# Fitting a helical minibinder to a phage head-tail adaptor

This site on a phage head-tail adaptor poses a problem of mixed chemistry. Greasy side chains lie across strands, loops and a short helix, with polar and charged groups among them. A binder must cover the former without leaving the latter short of partners or water.

Target sequence: MPLIQTGNLNQRIKFVRDTTVKDEDGQVVPTSTTILTCWASVQTQRLNDIKTSIGTALEGTLTFIIRYQQKSELTNDMKVRWNGKTFEIITITKGEFAKDFTTIIAKEVSK

Starting binder, 67 residues: MSEAERLQRRLKSLPKKEAIRAFLVFQAGVQALEFASGGEESLSKSEFSRIKNRAGRETLRELARNQ

Computed backbone of the complex, before any changes:
């Protein structure tokens, strides 16, 4: 049996940035640019032992764990695309918890 | 008092939006440290407690930076 750790980053996600540009007529046109595509672990919220009232406010949030070393810098103005859904980034924490990993907390955009 | 307990007290003193953000950072830290350690099922109770305290410490540092 292979080691379980080998498959832990098993989800494909994209970081995108929505911007605008002006076309030849001066009109503002929305543009979505993919900044980074990478492997991630996608984790649901599990810890309720600190505060129960906070638990209801966590609905729709996920944690994305990726490797620390990436080709592009990630910023809070980006969104995450995963499983056909788009998530707004709440915070990015690089390396302080686990040196080899970055965590991205994000909430699904609802229609 | 452990860092996780210090964080718990600090969350009670914060406005709700700040408390939610801090808790999310804390939970992400626990999840990252569990992941780096080979997953939840590979951890003893004492190892998990150390992970929570480490996540608590970093979350308190993050709160201090965002004043």
């Amino acid at each position: 049996m292979p080691l379980i750790q080998t498959g832990n980053l098993n989800q494909r996600i994209k970081f995108v940035r929505d911007t605008t540009v002006k076309d030849e007529d001066g009109q503002v046109v929305p543009t979505s640019t993919t900044i980074l595509t990478c492997w991630a672990s996608v984790q649901t919220q599990r810890l309720n032992d600190i505060k129960t009232s906070i638990g209801t406010a966590l609905e729709g949030t996920l944690t994305f764990i990726i490797r620390y070393q990436q080709k592009s810098e990630l910023t809070n103005d980006m969104k995450v695309r995963w499983n056909g859904k788009t998530f707004e980034i709440i915070t990015i924490t690089k390396g302080e918890f686990a040196k080899d990993f970055t965590t991205i907390i994000a909430k699904e955009v609802s229609k | 008092m452990s860092e996780a307990e210090r964080l718990q007290r600090r969350l009670k003193s914060l406005p709700k939006k700040e408390a939610i953000r801090a808790f999310l950072v804390f939970q992400a830290g626990v999840q990252a440290l569990e992941f780096a350690s080979g997953g939840e099922e590979s951890l003893s109770k004492s190892e998990f407690s150390r992970i929570k305290n480490r996540a608590g410490r970093e979350t308190l540092r993050e709160l201090a930076r965002n004043q």

Every structure and outcome here is a computed prediction, untested by experiment.

At the start, binder helix 2 supplies most of the interface. Its I20, F23 and L24 meet a hydrophobic patch around target I54 and L58, its Q31 hydrogen-bonds to target T63, and its F35 nestles against target L9, I65 and F101. Binder helix 3 passes target E96 and F97. Each trial edits the running best, and edits carry forward only when the variant scores above it.

## Trial 1

Q: What does I20E, in binder helix 2, do?

A: It scores about level with the running best and is not kept. Glutamate touches target I54 and A57 as isoleucine did, and binder R21 gains a hydrogen bond to target T91. Glutamate's carbon stem may supply the packing while its charge stays in water.

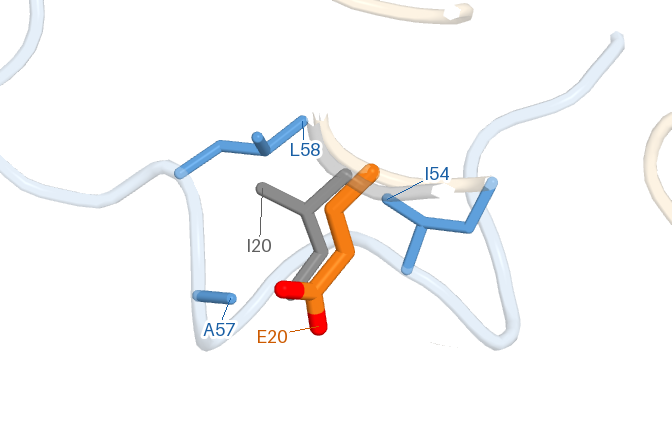
I20E beside target I54, A57 and L58, with the old side chain gray, the new one orange and target residues blue. In every panel, a dashed line is a polar contact in that particular model; a bond that most other predictions lack is treated as absent in the text.

## Trial 2

Q: How does Q8F+F35H, spanning helices 1 and 2, fare?

A: The pair scores below the running best. Binder Q8 lay against target I50, and binder F35 against target N8, L9, S41, I65 and F101. The variant cannot be placed reliably. Polar histidine may suit that largely greasy pocket poorly, but either edit could be responsible.

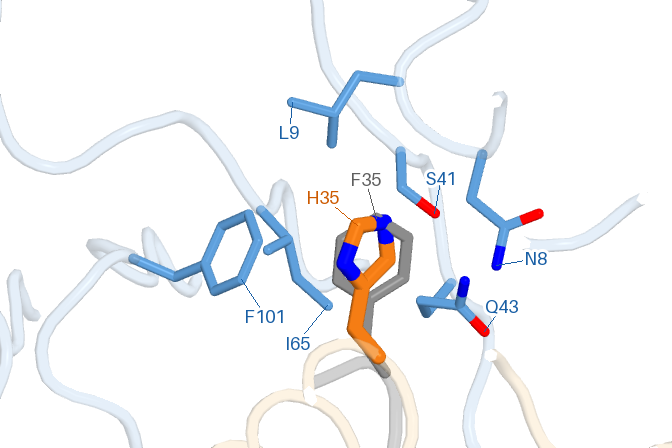
F35H among target N8, L9, S41, I65 and F101.

## Trial 3

Q: What about L11P+I20T, in the same two helices?

A: This scores below the running best, with no dependable pose. Binder L11 only grazed target I50, while binder I20 covered target I54 and A57. Proline lacks the backbone hydrogen that helices rely on, so a disturbed fold is plausible, though threonine may contribute.

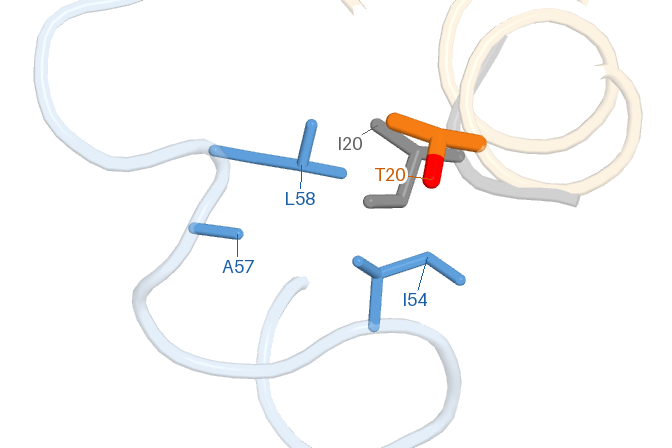
I20T near target I54, A57 and L58.

## Trial 4

Q: Does adding a hydroxyl to helix 2 with A22S matter?

A: The design scores roughly even with the running best, so alanine stays. Neither side chain holds steady contact with the target. Binder Q8 loses touch with target I50, apparently at little cost.

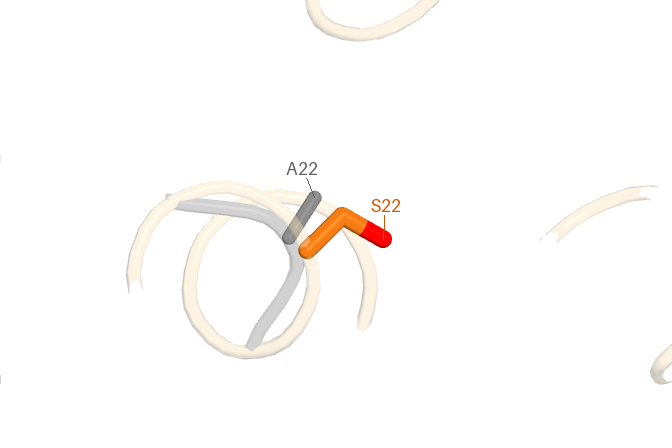
A22S, with no target residue close enough to draw.

## Trial 5

Q: What follows from L24V+E62R, in helices 2 and 3?

A: The variant scores above the running best, and both edits carry forward. Valine keeps leucine's contacts with target L58, I90 and I105 and adds T91. Binder E62 had no steady partner, whereas arginine forms a salt bridge with target E96. Binder Q27 loses its hydrogen bond to target Q45. Closer fit and complementary charge may both help, but this trial cannot separate them.

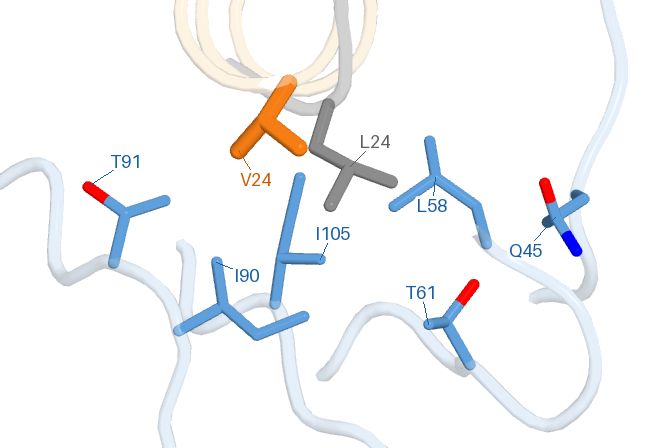
L24V against target L58, I90, T91 and I105.

## Trial 6

Q: What happens when F23L removes a ring from helix 2?

A: It scores on a par with the running best and is set aside. Phenylalanine reached target L47, I50, K51, I54 and L58, while leucine reaches only I50. Among other shifts, binder V24 leaves target I90 and T91, and binder R65 gains a salt bridge with target E96, which may offset the lost packing.

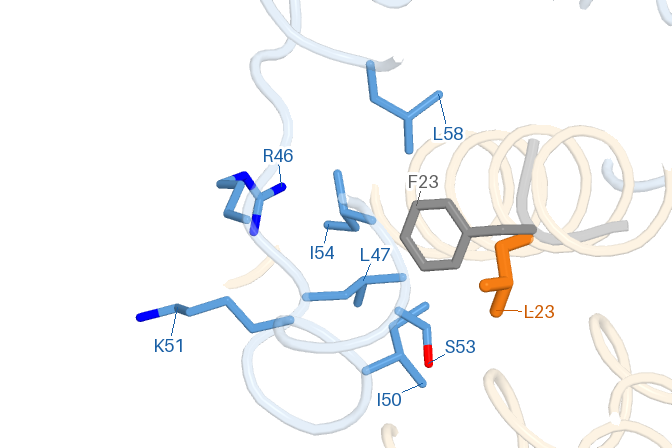
F23L near target L47, I50, K51, I54 and L58.

## Trial 7

Q: How does helix 2 take F26I+G29Y?

A: The result scores far below the running best. Binder position 26 keeps target L47 but loses I50. Tyrosine leans on target F97, which glycine scarcely reached, while binder V25 and E58 lose that ring. The bulky tyrosine may displace its neighbors, although its effect is not isolated.

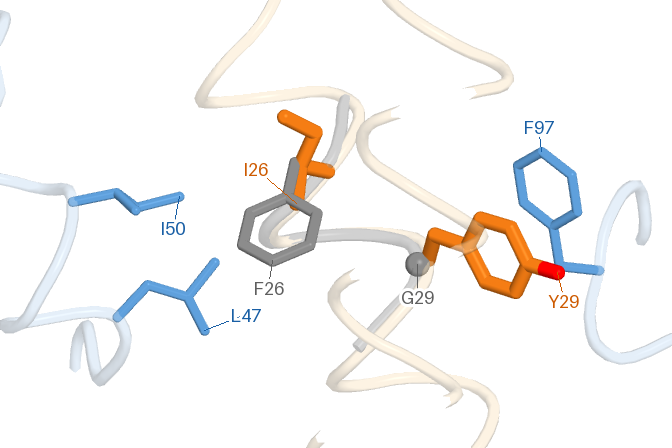
F26I+G29Y with target L47, I50 and F97.

## Trial 8

Q: Where does F26V+R54W, in helices 2 and 3, land?

A: It scores far below the running best and yields no trustworthy pose. Binder F26 had covered target L47 and I50, and binder R54 had brushed target F97. Valine may be too short or tryptophan too bulky, but there are no new contacts to judge by.

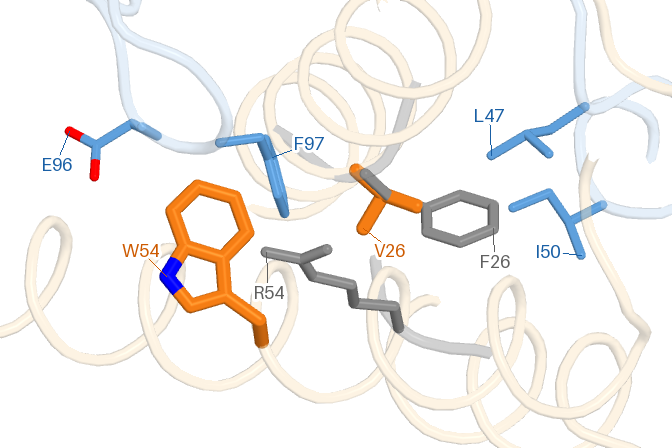
F26V+R54W with target L47, I50, E96 and F97.

## Trial 9

Q: What does one more carbon in helix 2, through V24I, change?

A: The design scores about the same as the running best, and valine remains. Both residues touch target L58, I90, T91 and I105. Binder Q27 regains its hydrogen bond to target Q45, and binder F26 loses target I50. Both side chains branch at the beta carbon, next to the backbone, which may make them interchangeable here.

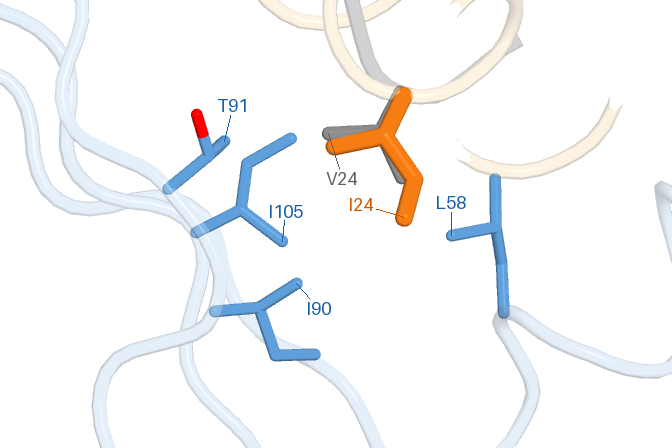
V24I against target L58, I90, T91 and I105.

## Trial 10

Q: What comes of F26L+Q31K, both in helix 2?

A: Together they score far below the running best, and the binder's placement becomes uncertain. Binder F26 rested on target L47 and I50, and binder Q31 hydrogen-bonded to target T63 and the T44 backbone. Glutamine's side chain both donates and accepts hydrogen bonds, whereas charged lysine only donates. That mismatch may explain part of the drop.

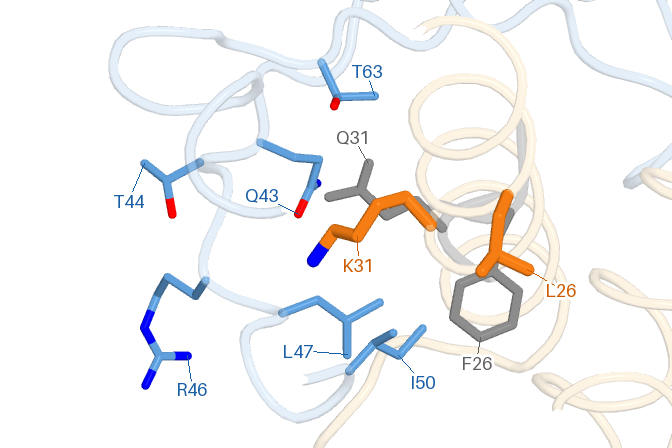
F26L+Q31K near target T44, L47, I50 and T63.

## Trial 11

Q: How does enlarging two helix 2 residues with V30I+A32M turn out?

A: It scores far below the running best. Binder position 30 still meets target L47. Alanine 32 of the binder lightly touched target F97, A98 and T103, and methionine presses on the first two. Binder V24, Q27 and L33 lose target I90, L47 and F97 respectively, suggesting that the added bulk shifts the helix.

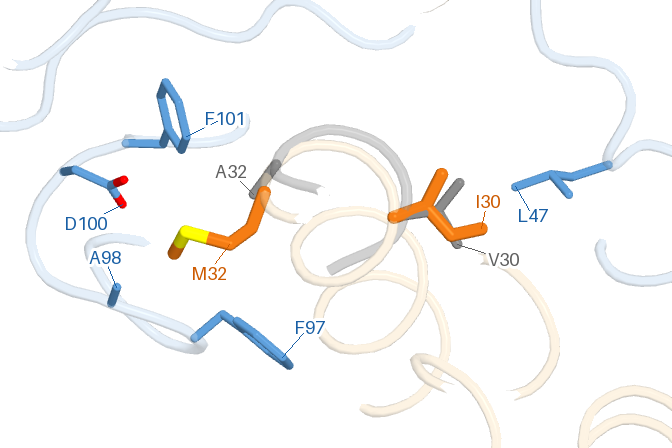
V30I+A32M near target L47, F97 and A98, with the old binder laid onto the new pose.

## Trial 12

Q: And I20T+F26M, along the same helix?

A: This pair scores below the running best. Threonine keeps target A57 but loses I54, and methionine keeps target I50 but loses L47, which binder Q27 also leaves. Thinner hydrophobic cover is a likely cause, though neither edit is tested alone.

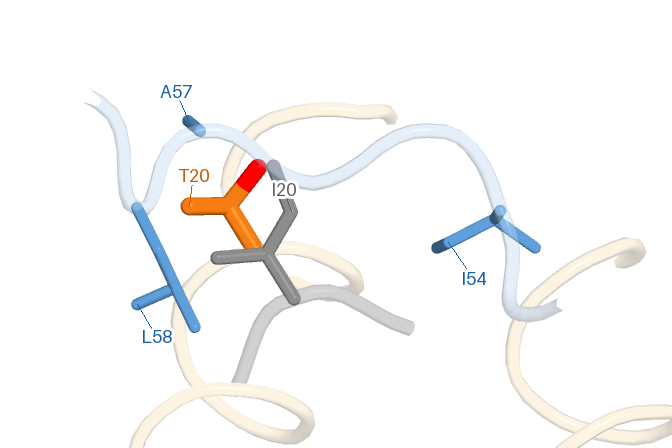
I20T beside target I54, A57 and L58.

## Trial 13

Q: What is the effect of A28D+L33I in helix 2?

A: The design scores far below the running best, with no reliable pose. Binder A28 sat against target T103 and I105, and binder L33 against target F97. Aspartate would probably bury a charge where a methyl group fitted, although isoleucine may share the blame.

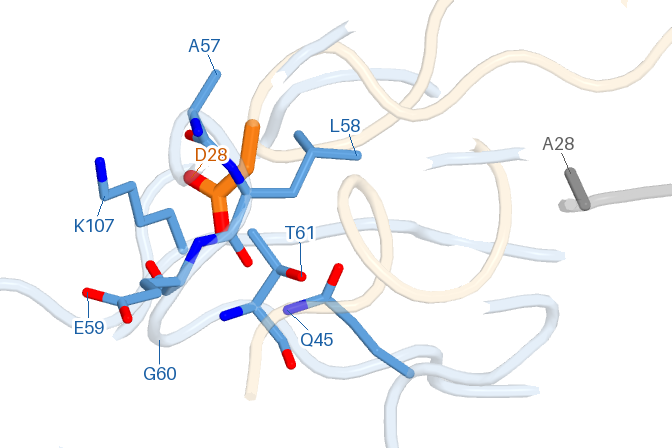
A28D near target Q45, L58, E59 and K107, with the variant laid onto the earlier design's pose.

## Trial 14

Q: How does E18R+Q27V, also in helix 2, compare?

A: It scores above the running best, and both edits are kept. Binder position 18 has no steady target contact before or after. At binder position 27, glutamine touched target L47, while valine also reaches L58 and I105. Binder Q31 gains a hydrogen bond to target Q45, and binder V24 loses target L58. Valine's fit among greasy neighbors is the visible explanation, but an arginine effect cannot be excluded.

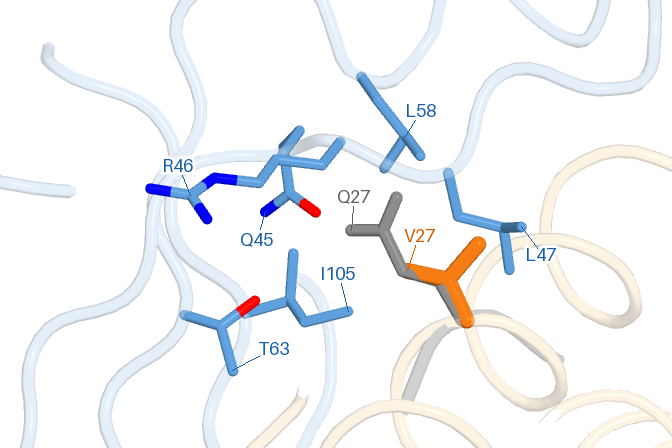
Q27V among target Q45, L47, L58 and I105.

## Trial 15

Q: What does E58I do in helix 3?

A: The variant scores above the running best and replaces it. Glutamate touched target F97 but held its negative charge near target E96. Isoleucine rests against both, though binder V30 loses target L47. This lone edit probably helps by removing repulsion while adding nonpolar surface.

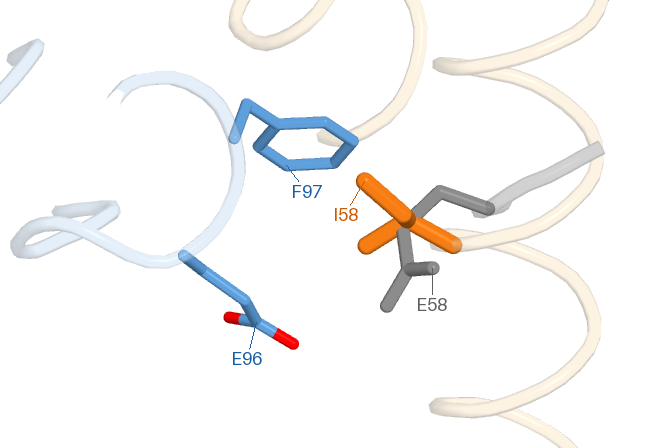
E58I beside target E96 and F97.

## Trial 16

Q: What about A32M+G39H, in helix 2 and the following loop?

A: The combination scores far below the running best. Methionine reaches target I65, F97, A98 and F101, where alanine made only glancing contact, and binder position 39 remains without a steady partner. Binder V27, A36 and A55 lose target I105, F101 and F97 respectively. As in trial 11, methionine may act as a wedge, gaining local contacts at the expense of others.

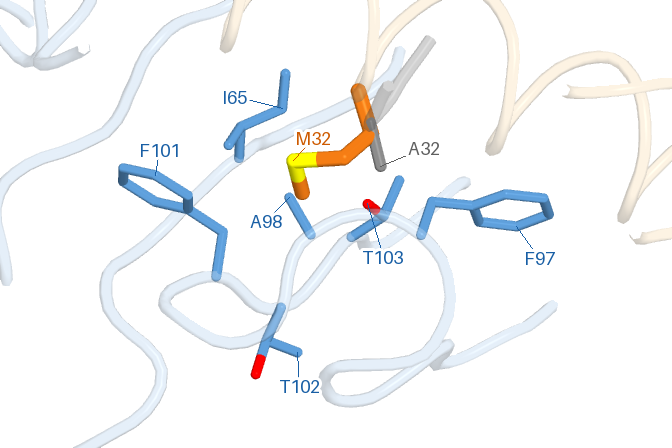
A32M among target I65, F97, A98 and F101.

## Trial 17

Q: What happens when V24L restores a starting residue in helix 2?

A: It scores below the running best. Valine, by now back against target L58, also touched T91 and I105, and leucine trades T91 for I90. Binder V27 loses target L58 and I105, and binder A28 loses target T103. In this background, leucine's shape appears to hold its neighbors off the surface.

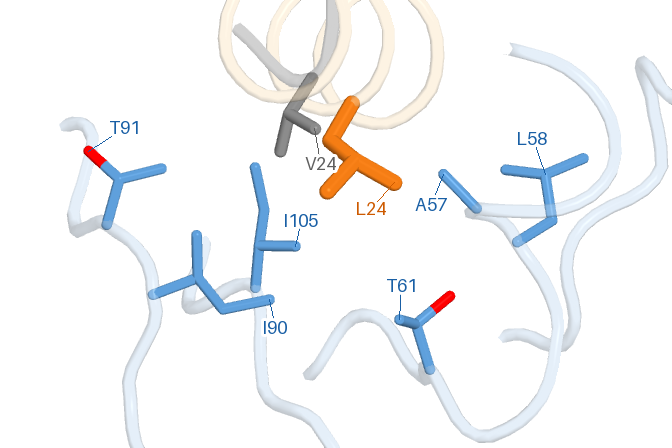
V24L against target L58, I90, T91 and I105.

## Trial 18

Q: How does A19L+L33K, in helix 2, fare?

A: It scores far below the running best. Binder A19 grazed target I54, and its replacement finds no steady contact. Lysine keeps binder position 33 against target F97 and adds a hydrogen bond to that residue's backbone. However, binder V27 loses target L58 and I105, and binder A28 loses target T103. The lost packing may outweigh the new bond, but the contacts do not reveal which edit causes it.

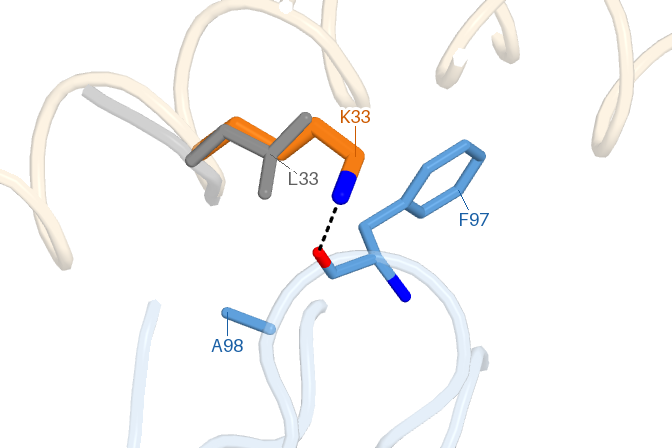
L33K beside target F97 and A98.

## What this target wants

The overall best is the trial 15 design, which carries E18R+L24V+Q27V+E58I+E62R. It scores far above the start, and its interface is predicted with confidence.

Final binder: MSEAERLQRRLKSLPKKRAIRAFVVFVAGVQALEFASGGEESLSKSEFSRIKNRAGRITLRRLARNQ

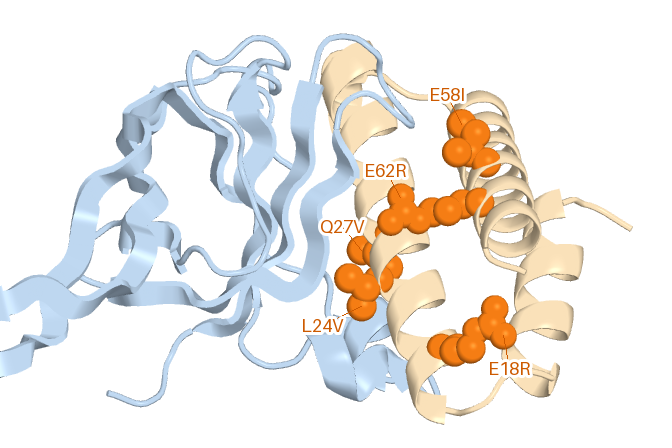
The whole final complex, with the target pale blue, the binder pale orange and side chains that differ from the start as orange spheres.

The predictions favor compact hydrophobic residues in the middle of binder helix 2: valine or isoleucine at 24, valine at 27 and alanine at 28, facing target L58, T103 and I105. Binder I20 and F23 extend that patch, though glutamate and leucine, respectively, are tolerated. The best design also retains the amide of binder Q31 for target Q45 and T63, the ring of binder F35 for the pocket by target I65 and F101, and acidic binder E34 and E40 for target R46.

Around target F97, the predictions favor nonpolar binder residues at 25, 33, 55 and 58, with binder arginines at 62 and 65 pairing with target E96.

They disfavor glutamate at binder position 58 and, alongside V27, leucine at 24. With less certainty, because these edits came in pairs, they also argue against bulk at binder positions 29 or 32, charge at 28, 31 or 33, and replacing F26 or F35.